Reshaping a minibinder against a Bacteroidota alanine acetyltransferase

This site on an alanine acetyltransferase from Bacteroidota posed a problem of mixed chemistry. Hydrophobic side chains and the backbone of a terminal strand lay beside helices bearing both acidic and basic residues, and an 80-residue minibinder had to accommodate them all. The structures and binding effects described here came from computation rather than measurement.

Target sequence: MTPISLPLITERLMIREIKTSDAPFFLELFNSKGWIEFIGDRNIKSIKDAEIVLKEKYLSSYVDNGFGSYLVLEKETQKPIGTCGVYKRSDLDHPDLGFAFLDNQVGKGYGIESSKAVLEYVTSNFTIQELYAFTLRTNPRSIHLLEKLGFKENGTYKPEGDDETLLLFTFEIF

Starting binder sequence: MAEIELNDRVRDIRVAILGDPDSRNEDGEIVYKVLIFVTVIDPDGDEYFKILQLFVPESEMGSVDDQVAELVNRFIRENY

Predicted starting complex, target first:
Amino acid sequence: MTPISLPLITERLMIREIKTSDAPFFLELFNSKGWIEFIGDRNIKSIKDAEIVLKEKYLSSYVDNGFGSYLVLEKETQKPIGTCGVYKRSDLDHPDLGFAFLDNQVGKGYGIESSKAVLEYVTSNFTIQELYAFTLRTNPRSIHLLEKLGFKENGTYKPEGDDETLLLFTFEIF
Amino acid sequence: MAEIELNDRVRDIRVAILGDPDSRNEDGEIVYKVLIFVTVIDPDGDEYFKILQLFVPESEMGSVDDQVAELVNRFIRENY
């Protein structure tokens, strides 16, 4: 048995669990143009607010599920650039892949690079039969990334409490 | 000994072999989960990432390379 373990190391990236000390980066990410436009404004205005979100929604997933969303860093500089990971929603049978990067880090192939590593990690360490992914129809970059990862569009999903209907993508393990 | 060659549309392949000594079949053999992380080029030249899996009894692990190649090649024939 040779499990893939954290931190994940790729050609250009290091991927690790989120810590509360990452809150300054997450404050920047949550307020980025891309995050607000395609994920939504969470009204997070301080490092303290970001710390609370990390503890309640991100760090708790590692305890509850063993997996979660991860911090993506440039390997050489150790500069945080985005997130990539797997999230388990209570109303869904399968976890979903999610990623988000700072606006100036989009279009460099980091989404593909990090997602492949995360997919290899979670399928190697956890029992996963299928993965979901969600994105707005108005987010062609995310749609193209999901298609390149081998996801297929397969309906829609409307999260409880949200006004927006999302495209549902599925990834089968054959 | 590996006799089956991978299809030319495979751009990259990695294999993870996972065993659980407490997970055994009816014959008492450990059954390995073999995960295959493959990047495939479709007829239009686009790359797609795929994950395939096999469940291989320990007595059949000597042919796992051929089993992997056969599964990958079949997947490509059926989907690309």

Each design was compared with the parent sequence, the best one found up to that point. Swapped residues always belong to the binder.

1. Arg14 to Leu was paired with Leu52 to Phe. Arg14 had formed a salt bridge with target Glu120, and Leu52 had rested against target Phe174. For predicted binding, the pair was neutral, and it was not kept. Leu14 only grazed Glu120, while Phe52 maintained the Phe174 contact. The salt bridge may have contributed little, or the new ring may have offset its loss.

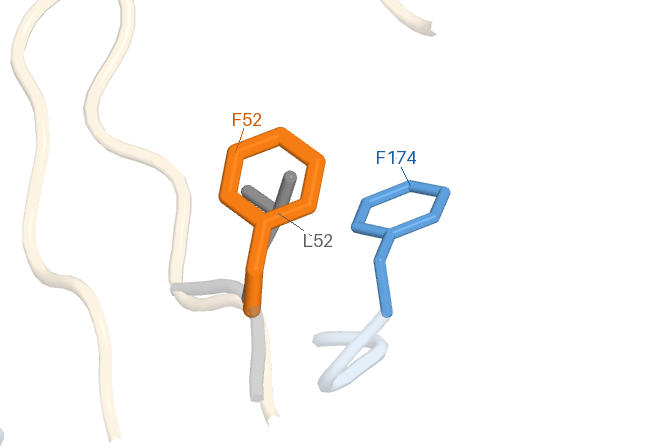
Leu52 to Phe beside target Phe174, with the old side chain gray, the new one orange and target residues blue. These views use one predicted model apiece and draw its polar contacts as dashes; the description keeps to bonds found in a majority of the models.

2. Phe37 to Gln and Phe75 to Trp changed residues that had leaned on target Glu120 and Phe174, respectively. In this variant, the computed interaction was greatly weakened. No reliable binding arrangement emerged. Glutamine may have lacked the ring's broad packing surface, or tryptophan may have been too bulky.

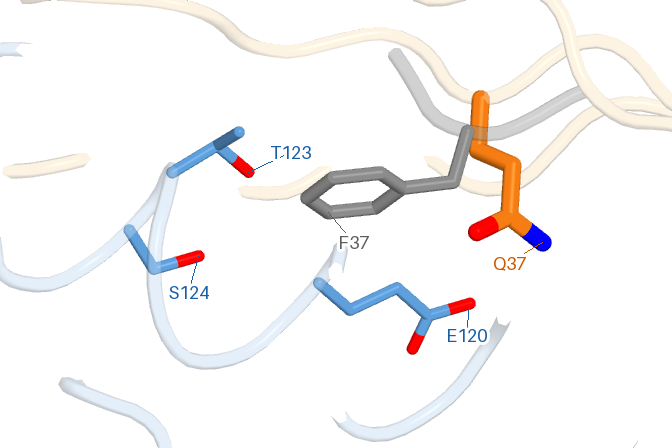
Phe37 to Gln, overlaid on the parent's pose, with target Glu120, Thr123 and Ser124.

3. Arg14 to Gln, Glu47 to His and Ile51 to Asp came together. On the target, Arg14 had paired with Glu120, Glu47 had brushed Lys148, and Ile51 had nestled among Thr123, Phe171 and Ile173 while hydrogen-bonding backbone to backbone with Phe174. The modelled association was strongly disfavored relative to the parent sequence. The binder had no dependable placement. Asp51 was the likeliest cause, since burying a charge among nonpolar groups is costly.

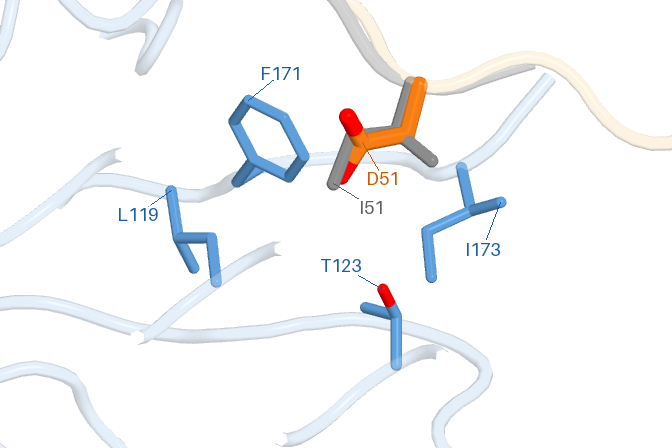
Ile51 to Asp, overlaid on the parent's pose, with target Leu119, Thr123, Phe171 and Ile173.

4. Leu18 to Met, Gly19 to Glu and Phe37 to Glu were combined. Leu18 had touched target Ser124, Gly19 had no lasting partner, and Phe37 had lain against target Glu120. Following these swaps, the binder was expected to bind far less tightly. Its position became uncertain. Repulsion between Glu37 and Glu120 was plausible, although lost ring packing could account for both this result and design 2.

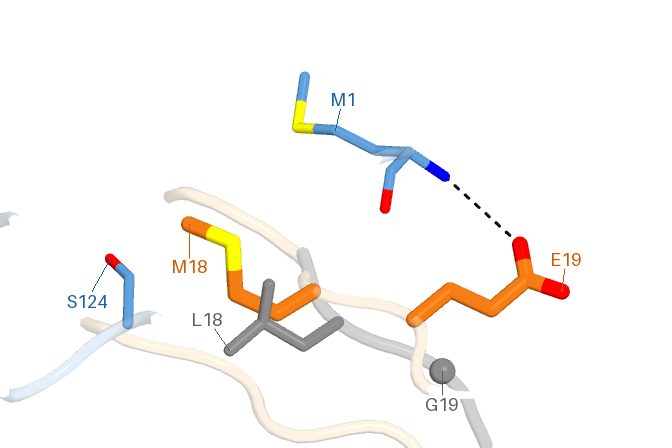
Leu18 to Met and Gly19 to Glu, with target Met1 and Ser124.

5. Leu18 to Phe and Ile51 to Lys altered the contact with target Ser124 and the one with target Thr123, Phe171 and Ile173. The predicted result was a large loss of binding, with no convincing complex. Designs with either charge at position 51 had now fared badly, suggesting a need for a nonpolar side chain, though neither swap was tested alone.

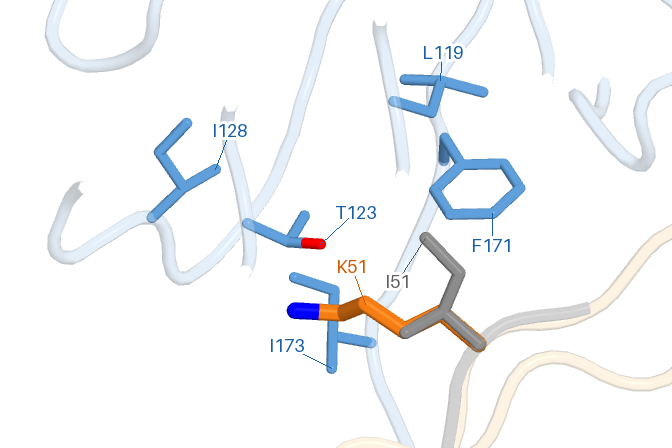
Ile51 to Lys, overlaid on the parent's pose, with target Leu119, Thr123, Ile128, Phe171 and Ile173.

6. Val56 to Ile, Val68 to Ile and Asn79 to Arg changed one position in the binder's third strand and two in its helix, none in steady contact with the target. As far as computed binding went, the set was beneficial, and it became the parent sequence. The new residues made no steady contacts either, leaving the gain unexplained. The larger isoleucines may have firmed up the binder's own fold.

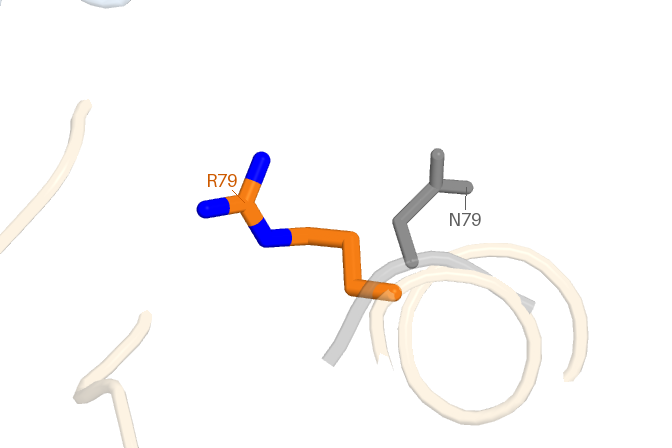
Asn79 to Arg, with no target residue near enough to be drawn.

7. Lys33 to Tyr accompanied Leu52 to Gln. Lys33 had skimmed target Thr123 and Phe126, and Leu52 had met target Phe174. The variant's predicted interaction was weakened, and no trustworthy arrangement was found. Since design 1 had tolerated phenylalanine at position 52, a polar amide may have suited Phe174 poorly, but Tyr33 could also have been responsible.

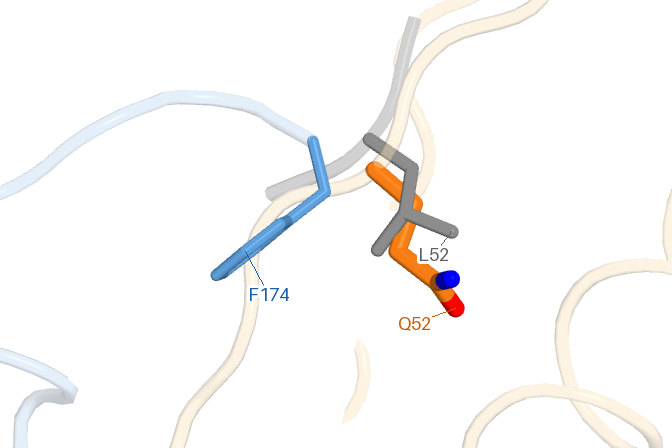
Leu52 to Gln beside target Phe174.

8. Tyr48 to Phe removed a hydroxyl from a ring lying on target Glu147 and Lys148, while Phe75 to Tyr added one to a ring against target Phe174. The modelled association was on par with that of the parent sequence, which stayed in place. Phe48 made only glancing contacts, and binder Phe49 lost its backbone hydrogen bond to target Lys148. Tyr75 still met Phe174, now joined by binder Leu71, which perhaps balanced those losses.

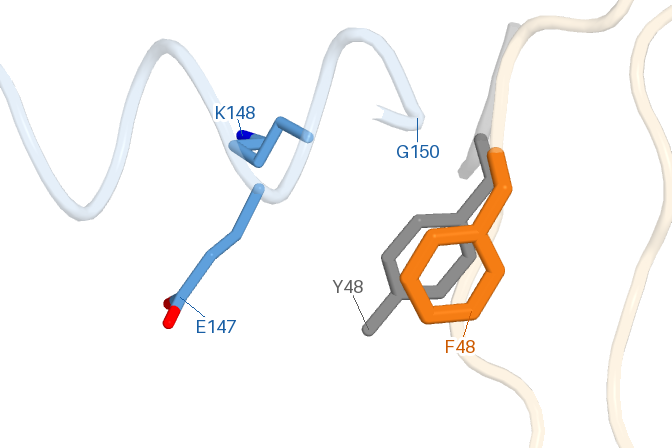
Tyr48 to Phe, with target Glu147, Lys148 and Gly150.

9. Ile17 to Tyr and Tyr48 to Asp replaced residues touching target Met1 and the Glu147–Lys148 pair, respectively. The binder was expected to bind about as tightly as the parent sequence, which was retained. Both new side chains made only faint contact, and the Phe49 backbone bond was again lost. Binder Arg79 reached target Phe174, while binder Lys50 approached the like charge of target Lys152. Tolerance of aspartate suggested that position 48 was peripheral.

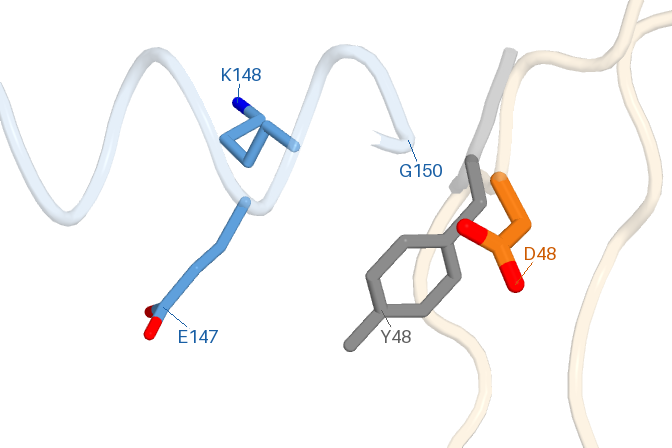
Tyr48 to Asp, with target Glu147, Lys148 and Gly150.

10. Leu35 to Phe was joined by Phe49 to Lys. Leu35 had covered target Thr123 and Ser124, while Phe49 had sat among target Lys116, Leu119, Leu149 and Phe171, its backbone bonded to Lys148. The computed result was a severe loss of binding, without a well-defined complex. Lysine probably made a poor substitute in this largely nonpolar pocket, and Phe35 may have added crowding.

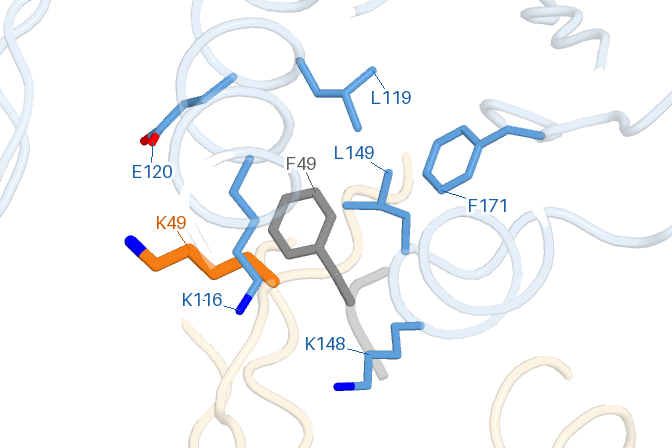
Phe49 to Lys, with target Lys116, Leu119, Leu149 and Phe171 among the surrounding residues.

11. Phe49 to Glu changed the same pocket residue, and Gln53 to Glu changed one that had touched target Ile173 and bonded to the Phe174 backbone. For predicted binding, the pair was highly detrimental. The binder could not be placed with confidence. Neither charge had worked at position 49, pointing to lost hydrophobic packing, although Glu53 may have contributed.

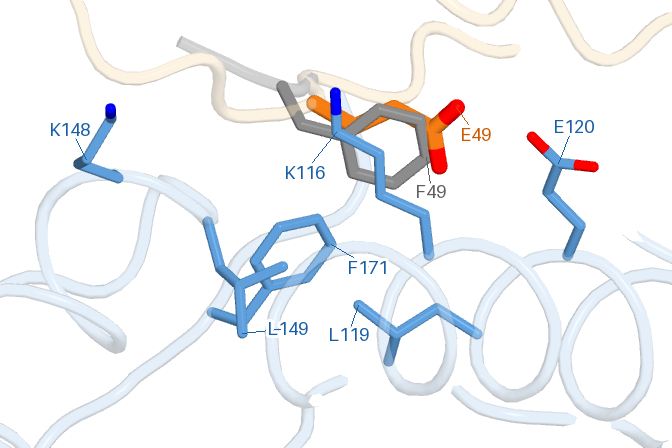
Phe49 to Glu, overlaid on the parent's pose, with target residues including Lys116, Leu119, Leu149 and Phe171.

12. Ala16 to Gly and Asp20 to Phe altered the first strand, where Ala16 had grazed target Ser124 and Asp20 had no steady partner. The modelled interaction was greatly strengthened, and this variant became the parent sequence. Gly16 made no steady contact, but Phe20 settled against target Thr2, Pro3 and Ser124. Binder Leu18 moved from Ser124 to target Ile4, binder Lys33 hydrogen-bonded to the backbone of target Thr123 and Phe126, and the Arg14 salt bridge disappeared. Burying more surface at the target's N-terminus probably drove the gain, though Gly16 may have allowed the adjustment.

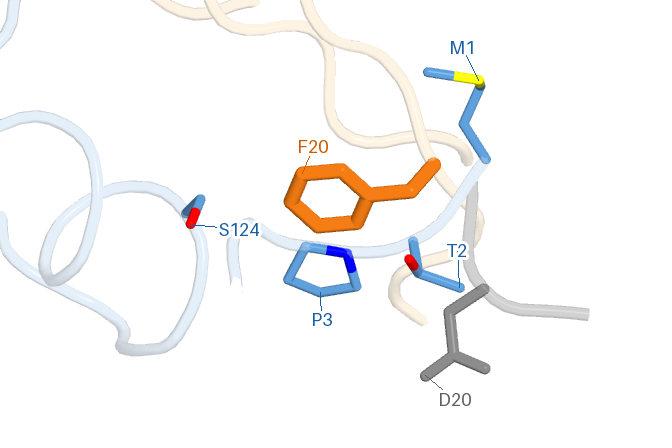
Asp20 to Phe, with the old binder overlaid on the new pose, beside target Met1, Thr2, Pro3 and Ser124.

13. Tyr48 to Phe and Phe75 to Tyr were tried again, with the old rings now touching target Glu147 and Phe174, respectively. The predicted association was disfavored relative to the parent sequence. Phe48 shifted to Lys148, Tyr75 stayed on Phe174, and binder Lys50 gained a hydrogen bond to the target Glu172 backbone. However, binder Phe20, Lys33 and Phe49 lost contact with target Thr2, Phe126 and Phe171, respectively. A once-neutral pair apparently suited the adjusted interface less well.

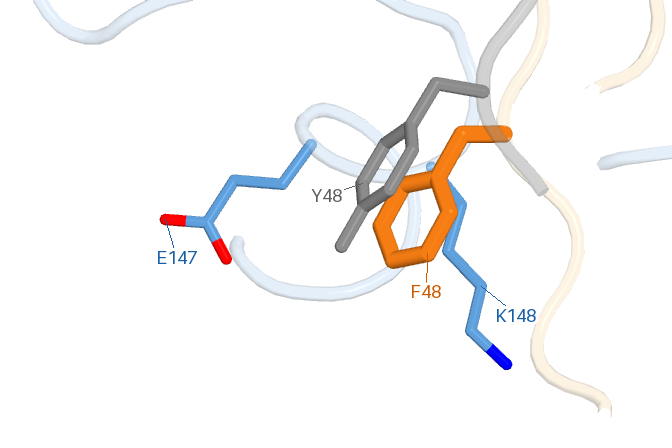
Tyr48 to Phe, with target Glu147 and Lys148.

14. Val72 to Thr, at a helix position without steady target contact, was combined with Phe75 to Tyr beside target Phe174. The binder was expected to bind much less tightly. Thr72 found no target partner, and Tyr75 held its contact. Binder Phe20 left target Thr2 and Pro3, Leu18 traded Ile4 for Pro3 and Ser124, and the Arg14 salt bridge returned. Added polarity in the helix may have indirectly disturbed the N-terminal contacts.

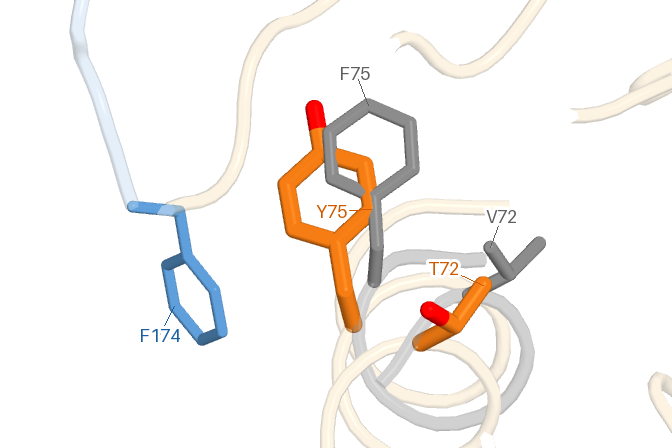
Phe75 to Tyr and Val72 to Thr, with target Phe174.

15. Val38 to Ala and Ala69 to Val, both without steady target contacts, accompanied Phe75 to Tyr at the contact with target Phe174. The computed result was a large loss of binding. Ala38 and Val69 remained uninvolved, Tyr75 still touched Phe174, and Phe20, Leu18 and Arg14 shifted as in design 14. The shared Tyr75 was suspect, but it was never isolated, and altered internal packing could also have mattered.

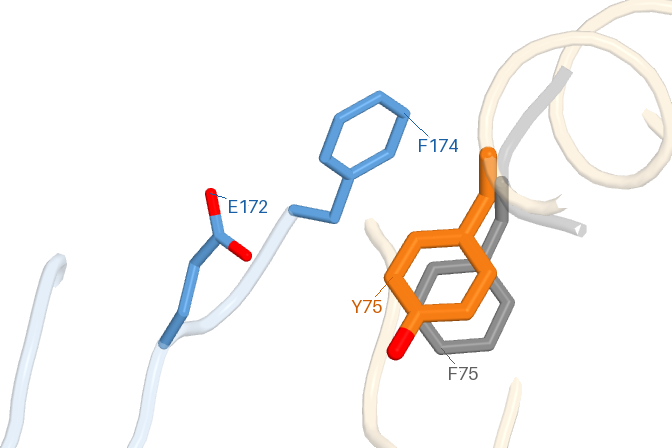
Phe75 to Tyr, with target Glu172 and Phe174.

Design 12 was the best overall, carrying Ala16 to Gly, Asp20 to Phe, Val56 to Ile, Val68 to Ile and Asn79 to Arg. Its predicted binding was far better than that of the starting binder, and its interface was modelled with confidence.

Final binder sequence: MAEIELNDRVRDIRVGILGFPDSRNEDGEIVYKVLIFVTVIDPDGDEYFKILQLFIPESEMGSVDDQIAELVNRFIRERY

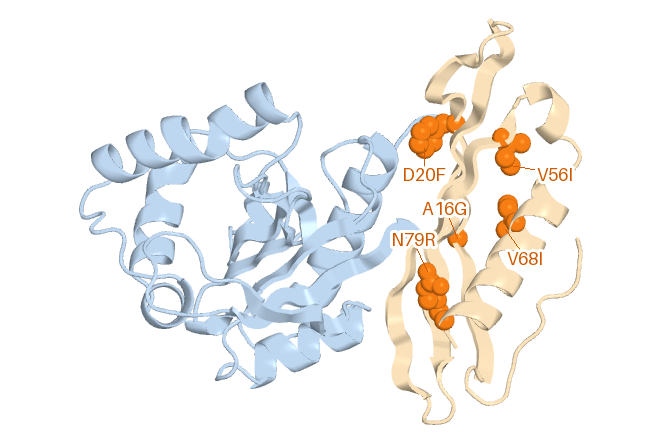
The final complex, with the target pale blue, the binder pale orange and side chains that differ from the start as orange spheres.

The predictions favored a hydrophobic center on the binder's third strand: an aromatic ring at position 49 against target Leu119, Leu149 and Phe171, and a branched nonpolar side chain at 51 against Leu119, Thr123, Phe171 and Ile173. The backbones of binder residues 51 and 53 hydrogen-bonded to target Phe174, whose ring was surrounded by binder Leu52, Leu71, Arg74, Phe75 and Arg79. Arg79 also formed a salt bridge with target Glu172.

Beyond that center, the models favored nonpolar Leu35 and Phe37 against the target helix bearing Glu120 and Thr123, and a hydrogen-bond donor at 33. They also favored aromatic Phe20 and aliphatic Leu18 on the target's N-terminus, alongside Gly16. Position 48 appeared permissive, at least before that extension, and the Arg14 salt bridge seemed dispensable. With the caveat that every swap came in combination, the predictions argued against charges at 49 or 51, polar replacements at 37 or 52, and tyrosine at 75 once the N-terminal contacts had formed.